# Changes to a minibinder against a DUF4252 domain-containing protein

The target was a DUF4252 domain-containing protein from Bacteroidales.

Target sequence: MKKFLFTLILLMIVAFPSSAQQEHDFAAHFMETYGNTEELTCTTVSPQMMERIIRLKEVEGDDKNLQVLTQIKSIRIISCGQYSEAGVFYKKAGMLARENKKRYKRYAEKDDTAIYIRRRGRLIVELVVIRLKDEKNFSLLNFTGNMSDKFISQVMNI

Starting binder: QSSSFKNWKSLSKKEKKKLVKKNAKKLRKLFPGLSKKKAEKAVENFLEKYYGKDDKKDDKKSSTTLEFILDLALIAAAGAQAQAQ

The predicted pose of the binder on its target:
């Protein structure tokens, strides 16, 4: 076994000790249901990593982009590029959201994008952005945190 | 410091290299398995993408905001995952 593989596993354990994002967000459910394929990749930014990113201050603190970052607790990114059946994943992601209408409400649908949200009071605690571009490029963006409706307009331009 | 990001386009080659190295050290502090070369390339590519262009040419801030968030997220995740390389 390569020493670097062991080091990576150890660092992931330390870097994601609680993995509060392991709770069942939409993207995790999608991968549990449809992730048995080589066509999908899933990238996760844990809450601990998000906190560290926000504290880096490598950009100015009054930057509009940085103000938006403080509303995010975690991110998952599922993608599938240049795949003739990417539309199947787009359809399945929409079906998965609609199968759980009590948890996820459709916020908007425009052209190649569908947006679902989960609220707690006035705050959005989960944002799901499902995209199909050029019929071959599927992506699913899953944000958790305490987001305002203004967050969606700032981030999604809608 | 962070004010240097705004001035990236006007920095000399030497100043750009220094800024990249400084921020790559910060990135590696968060992701200790990330190699120096990969950290520096990630920082440089990020600065060129978001601060290397004339602000007047940007058409929409919202789409740039999404790309900014996703690029940061991908750098963080790659740093945590690519350490076996």
């Amino acid at each position: 076994m390569k020493k670097f593989l062991f080091t990576l596993i150890l660092l992931m354990i330390v870097a994601f000790p609680s993995s509060a994002q392991q709770e069942h967000d939409f993207a995790a459910h999608f991968m549990e249901t449809y992730g048995n394929t080589e066509e999908l990749t899933c990238t996760t930014v844990s809450p601990q990593m998000m906190e560290r990113i926000i504290r880096l201050k490598e950009v100015e603190g009054d930057d509009k982009n940085l103000q938006v970052l403080t509303q995010i607790k975690s991110i998952r990114i599922i993608s599938c590029g240049q795949y003739s059946e990417a539309g199947v994943f787009y359809k399945k992601a929409g079906m998965l959201a609609r199968e759980n209408k009590k948890r996820y409400k459709r916020y908007a649908e425009k052209d190649d994008t569908a947006i679902y949200i989960r609220r707690r009071g006035r705050l959005i605690v989960e944002l799901v952005v499902i995209r199909l571009k050029d019929e071959k490029n599927f992506s699913l963006l899953n944000f958790t945190g305490n987001m305002s409706d203004k967050f969606i307009s700032q981030v999604m331009n809608i | 410091q962070s004010s240097s990001f705004k001035n990236w386009k006007s920095l000399s080659k030497k100043e750009k290299k220094k800024l990249v190295k400084k921020n790559a050290k910060k990135l590696r502090k968060l992701f200790p398995g990330l190699s120096k070369k990969k950290a520096e390339k990630a920082v440089e590519n990020f600065l060129e993408k978001y601060y290397g262009k004339d602000d007047k040419k940007d058409d929409k801030k919202s789409s740039t905001t999404l790309e900014f968030i996703l690029d940061l997220a991908l750098i963080a995740a790659a740093g945590a995952q690519a350490q076996a390389q």

All structures and effects on binding described here were computed, not measured.

## Ser2 to Asp, Lys60 to Glu, Thr65 to Ser and Ile69 to Ala

Together, these four binder changes were predicted to weaken binding. Neither the starting design nor the mutant could be placed reliably on the target, so no contact or single change could be blamed.

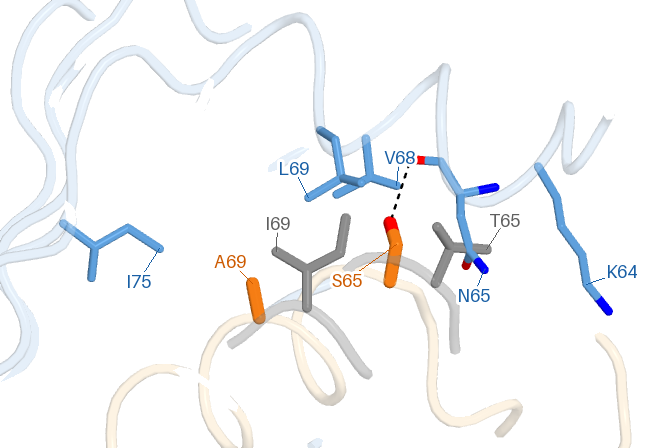
Thr65 to Ser and Ile69 to Ala, overlaid in the mutant's pose near target Asn65, Val68 and Leu69, with old side chains gray, new ones orange and target residues blue. Dashes in these pictures mark polar contacts in a single prediction; the description keeps to bonds found in a majority of the models.

## Ser2 to Glu

A glutamate in the binder's first helix left predicted binding about the same. The binding mode remained uncertain, and the starting design was kept.

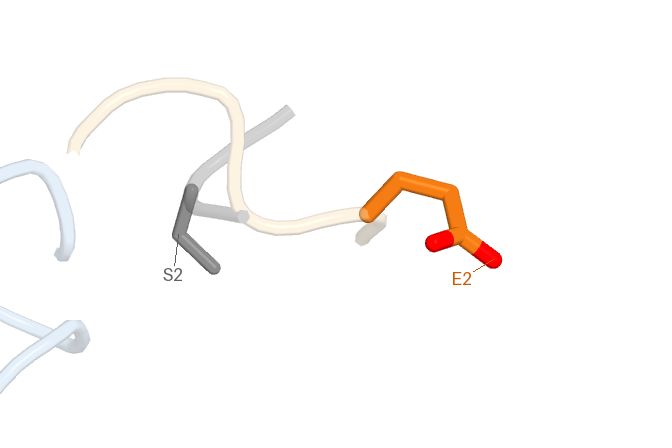
Ser2 to Glu, with no target residue close enough to draw.

## Ala73 to Arg

This change was expected to reduce affinity. It put a long, charged side chain on the binder's fourth helix, but there were no dependable contacts to explain the cost.

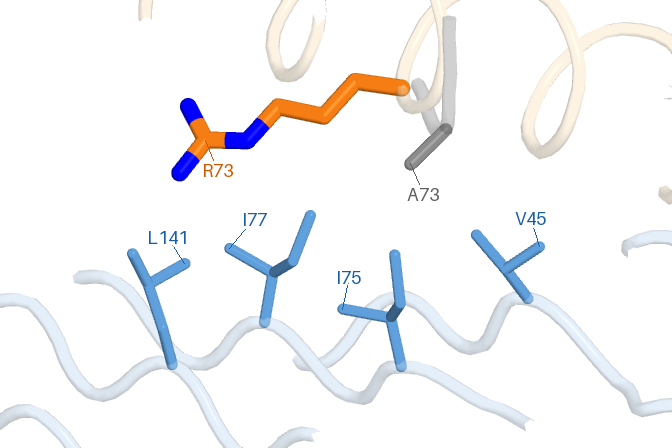
Ala73 to Arg near target Val45, Ile75, Ile77 and Leu141.

## Ala73 to Tyr

Tyrosine at the same position was predicted to diminish binding too. Both replacements were much larger than alanine, so space may have been limited, though the structures were too uncertain to confirm it.

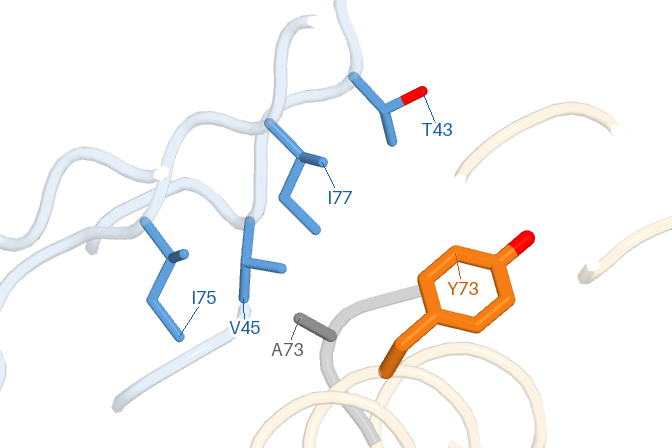
Ala73 to Tyr near target Thr43, Val45, Ile75 and Ile77.

## Ile69 to Asp

Expected affinity hardly moved with this change. Trading a hydrophobic side chain on the fourth helix for an acid still gave no clear binding mode, and the change was dropped.

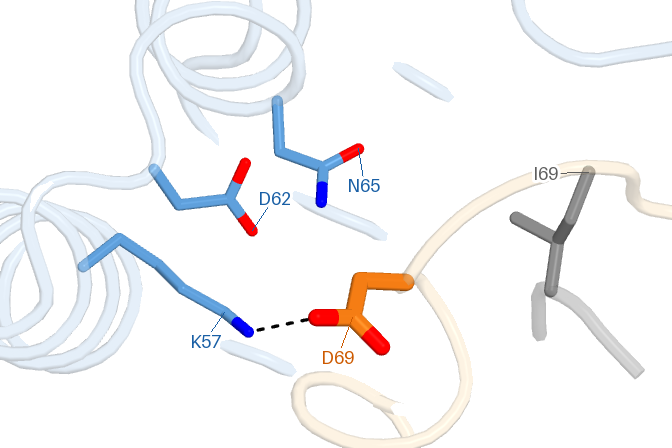
Ile69 to Asp, overlaid near target Lys57, Asp62 and Asn65.

## Ile69 to Phe

Phenylalanine here was predicted to weaken binding. The extra hydrophobic bulk did not settle the binder's placement, so the reason was unclear.

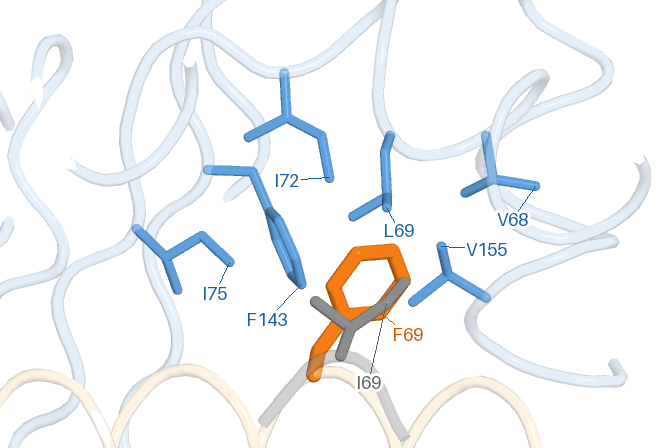
Ile69 to Phe near target Val68, Leu69, Ile72 and Phe143.

## Ser2 to Asp, Leu66 to Tyr, Phe68 to Leu and Ile69 to Gln

This combination was expected to reduce affinity. Three of its changes clustered on the fourth helix, but no trustworthy interface emerged and their effects could not be separated.

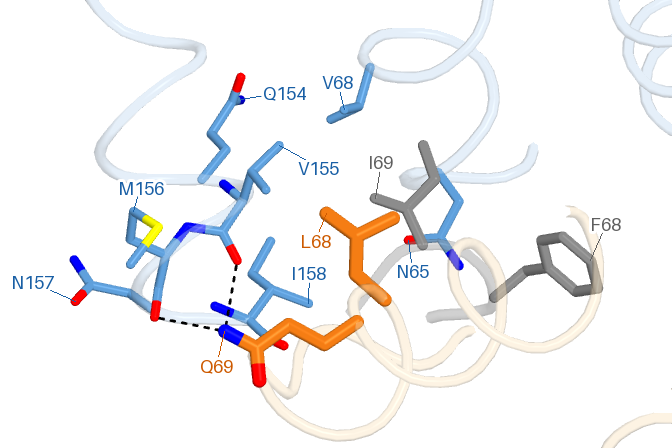
Ile69 to Gln and Phe68 to Leu, overlaid near target Asn65, Val68 and Val155.

## Ala76 to Pro

Proline was predicted to diminish binding, leaving the starting sequence as the best design so far. Lacking a backbone NH, proline may have disturbed the fourth helix, although no reliable contacts were available to check.

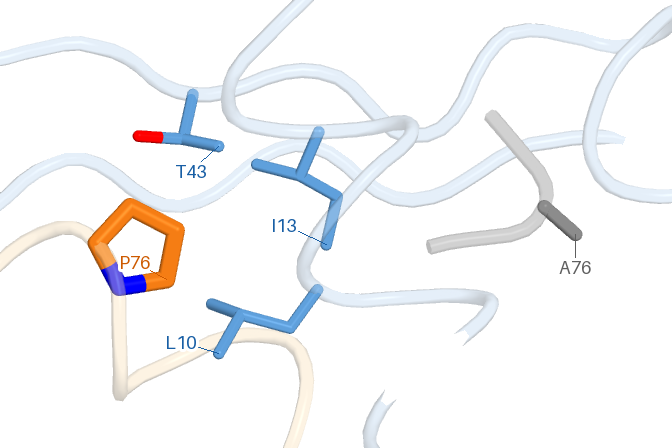
Ala76 to Pro, overlaid near target Leu10, Ile13 and Thr43.

## Phe68 to Tyr

Adding this one hydroxyl was predicted to strengthen binding greatly. For the first time, the binder took up a well-defined position. Its Tyr68, on the fourth helix, hydrogen-bonded to target Lys57 and rested against target Asn65 and Leu69.

Tyrosine plausibly suited this mixed surface because it kept a ring for packing while offering a polar tip that phenylalanine lacked. This mutant became the best design so far.

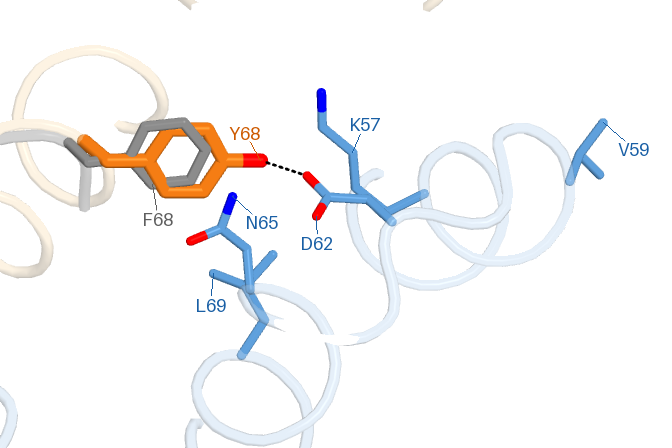
Phe68 to Tyr near target Lys57, Asn65 and Leu69.

## Leu74 to Arg

On the Tyr68 background, this change was expected to reduce affinity sharply. Leu74, on the fourth helix, had only grazed target Thr43, and arginine found no lasting partner.

The binder shifted. Its Lys29 and Leu30 came away from target Leu56 and Ile53, and its Lys61 lost a salt bridge to target Asp111. New contacts, such as binder Phe5 against target Glu60, apparently did not compensate.

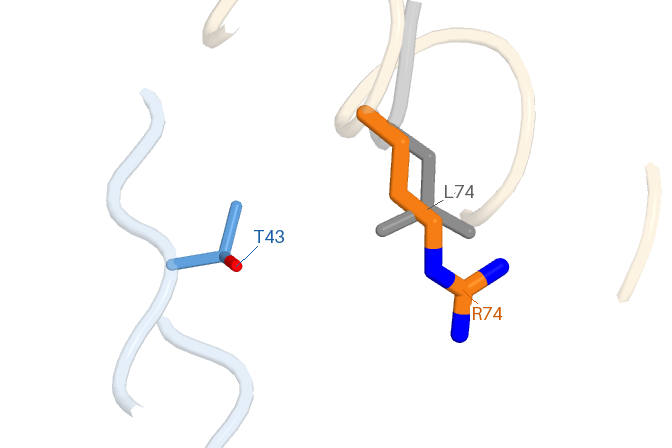
Leu74 to Arg beside target Thr43.

## Lys61 to Asp

Reversing this charge in the loop before the fourth helix was predicted to boost binding. Lys61 had paired with target Asp111, whereas Asp61 formed a salt bridge with target Lys133, hydrogen-bonded to target Thr113 and leaned on target Ile158. The backbone hydrogen bond to target Asn157 survived.

Nearby, binder Ser63 gained a backbone hydrogen bond with target Val155, and binder Leu66 reached target Phe143. A short acid probably suited the basic residues here and helped seat the loop. The change was carried forward with Tyr68.

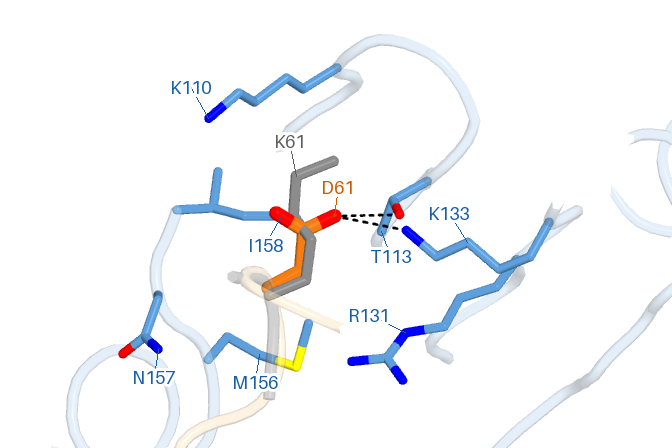
Lys61 to Asp near target Thr113, Lys133, Asn157 and Ile158.

## Asp54 to Glu, Asp61 to Gly, Ser62 to Leu and Leu66 to Gly

Predicted binding was essentially unchanged, and this mutant was not kept. Binder Gly61 retained only the backbone bond to target Asn157, while Gly66 gave up leucine's packing against target Leu141, Phe143 and Val155. Glu54 lost the contact that Asp54 had made with target Gln82.

In exchange, binder Leu62 packed against target Met156 in place of serine's hydrogen bond to target Arg131, and binder Ile69 met target Leu69. These gains may have offset the losses.

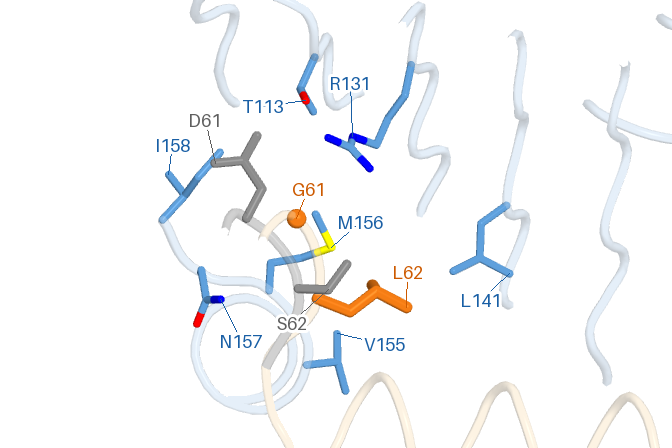
Asp61 to Gly and Ser62 to Leu near target Arg131, Met156 and Asn157.

## Lys26 to Met

This change in the binder's second helix was predicted to weaken binding severely. The mutant could no longer be placed with confidence, yet Lys26 had made no persistent contact with the target, so the contacts did not explain the result.

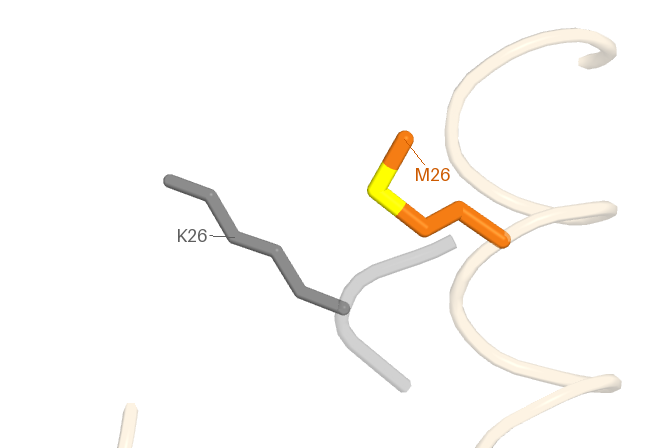
Lys26 to Met, overlaid on the earlier pose, with no target residue close enough to draw.

## Asp59 to Leu, Tyr68 to His, Leu70 to Arg and Leu74 to Pro

These changes were expected to reduce affinity greatly, and the defined binding mode disappeared. Binder Asp59 had formed salt bridges with target Arg131 and Lys133, and Tyr68 had hydrogen-bonded to target Lys57 and Asp62. Binder Leu70 had covered target Ile77 and Leu141, with Leu74 against target Thr43.

Lost polar bonds, a charge on a hydrophobic patch and a proline within a helix could each have contributed.

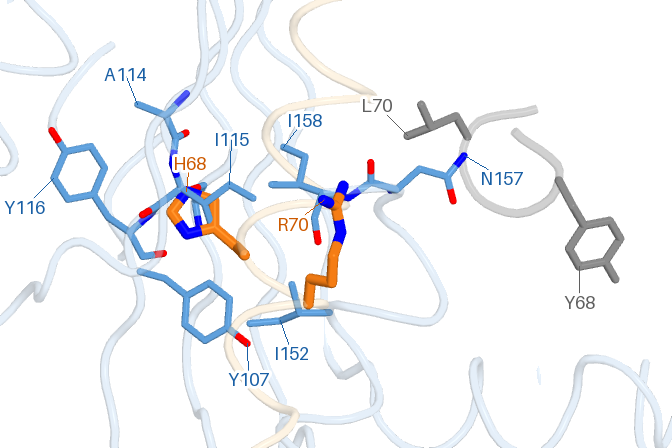
Tyr68 to His and Leu70 to Arg, overlaid on the earlier pose near target Tyr107, Tyr116 and Ile158.

## Lys56 to Arg, Leu66 to Arg, Tyr68 to Gln and Ala77 to Arg

This set was also predicted to diminish binding steeply, leaving no reliable pose. Binder Leu66 had sat against target Leu141, Phe143 and Val155, probably a poor home for arginine, and glutamine removed the ring at position 68. Binder Lys56 and Ala77 had made little or no contact, but no change was isolated as the cause.

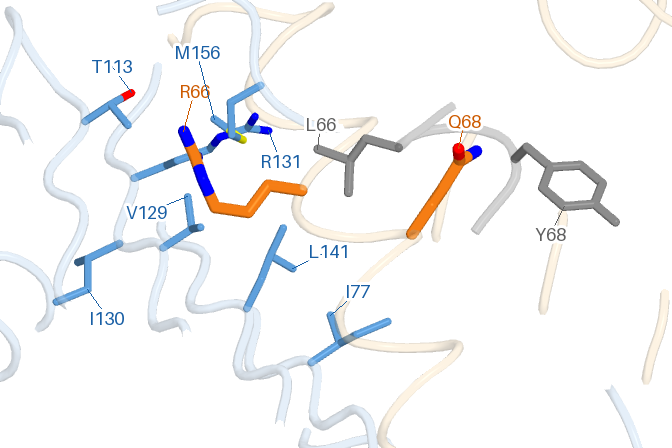
Leu66 to Arg and Tyr68 to Gln, overlaid on the earlier pose near target Ile77, Arg131 and Leu141.

## Lys26 to Met, Asp54 to Pro, Lys56 to Gln and Ser62 to Phe

Together these changes were expected to enhance affinity, and all four were kept. In the binder's loop, Phe62 exchanged serine's hydrogen bond to target Arg131 for packing against target Arg131, Leu141 and Met156, while keeping its backbone bond to target Asn157. Binder Asp61 lost its bond to target Thr113 but gained salt bridges with target Lys110 and Arg131.

Binder Met26 only brushed target Leu56 and Lys57, Pro54 lost the contact with target Gln82, and position 56 still had no steady partner. The new aromatic packing was a plausible source of the gain, but it was never tested alone. Met26, so costly by itself in the predictions, was tolerated in this company.

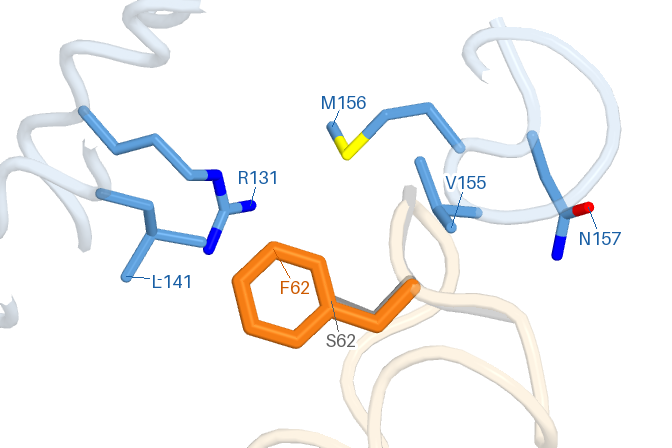
Ser62 to Phe near target Arg131, Leu141, Met156 and Asn157.

## Ala76 to Gly

Removing this methyl group was predicted to weaken binding greatly. Ala76 had lightly touched target Met49 and Ile53, and glycine reached only Met49. The binder moved, pulling its Lys29 off target Leu56 and its Leu30 off target Ile53 and Leu56, though it gained contacts elsewhere.

Glycine and proline both favor helices less than alanine, so helix stability may have mattered at this position.

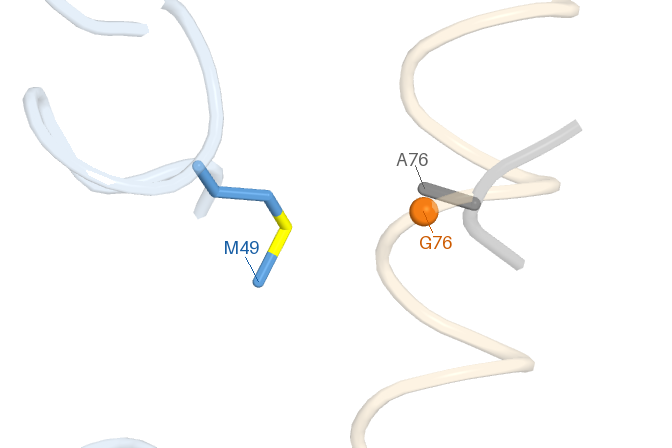
Ala76 to Gly, overlaid beside target Met49.

## What this target wants from a binder

The best design overall combined Lys26 to Met, Asp54 to Pro, Lys56 to Gln, Lys61 to Asp, Ser62 to Phe and Phe68 to Tyr. It was predicted to bind far more strongly than the starting design.

Final binder: QSSSFKNWKSLSKKEKKKLVKKNAKMLRKLFPGLSKKKAEKAVENFLEKYYGKPDQKDDKDFSTTLEYILDLALIAAAGAQAQAQ

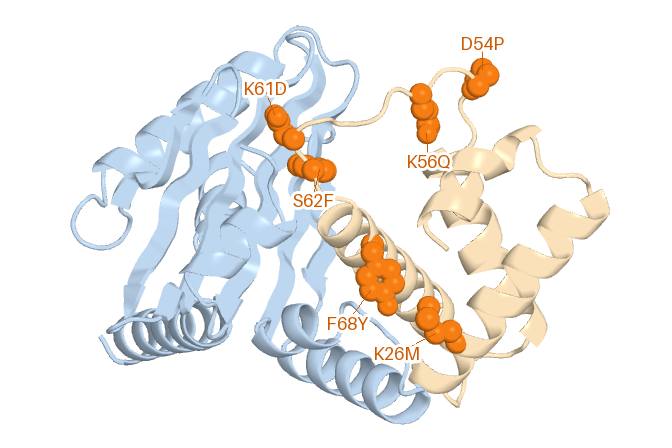
The final complex, with the target pale blue, the binder pale orange and side chains that differ from the start as orange spheres.

The predictions favored a largely hydrophobic face on the binder's fourth helix: Leu66 against target Phe143 and Val155, Leu70 against target Ile77 and Leu141, and Ile69, Leu72 and Leu74 extending the packing. Position 68 did best as tyrosine, which in the final model hydrogen-bonded to target Lys57 and Asp63.

In the preceding loop, they favored a short acid at 61, facing target Lys110 and Arg131, and probably a large hydrophobic side chain at 62. Backbone hydrogen bonds tied this loop to target Val155 and Asn157. Binder Lys29, Leu30 and Phe31 added packing along the target helix from Met49 to Leu56.

The predictions disfavored arginine at binder position 74, glycine or proline at 76 and, with less structural support, bulky residues at 73. Arginine at 66 or 70 also looked risky, though each was seen only alongside other changes.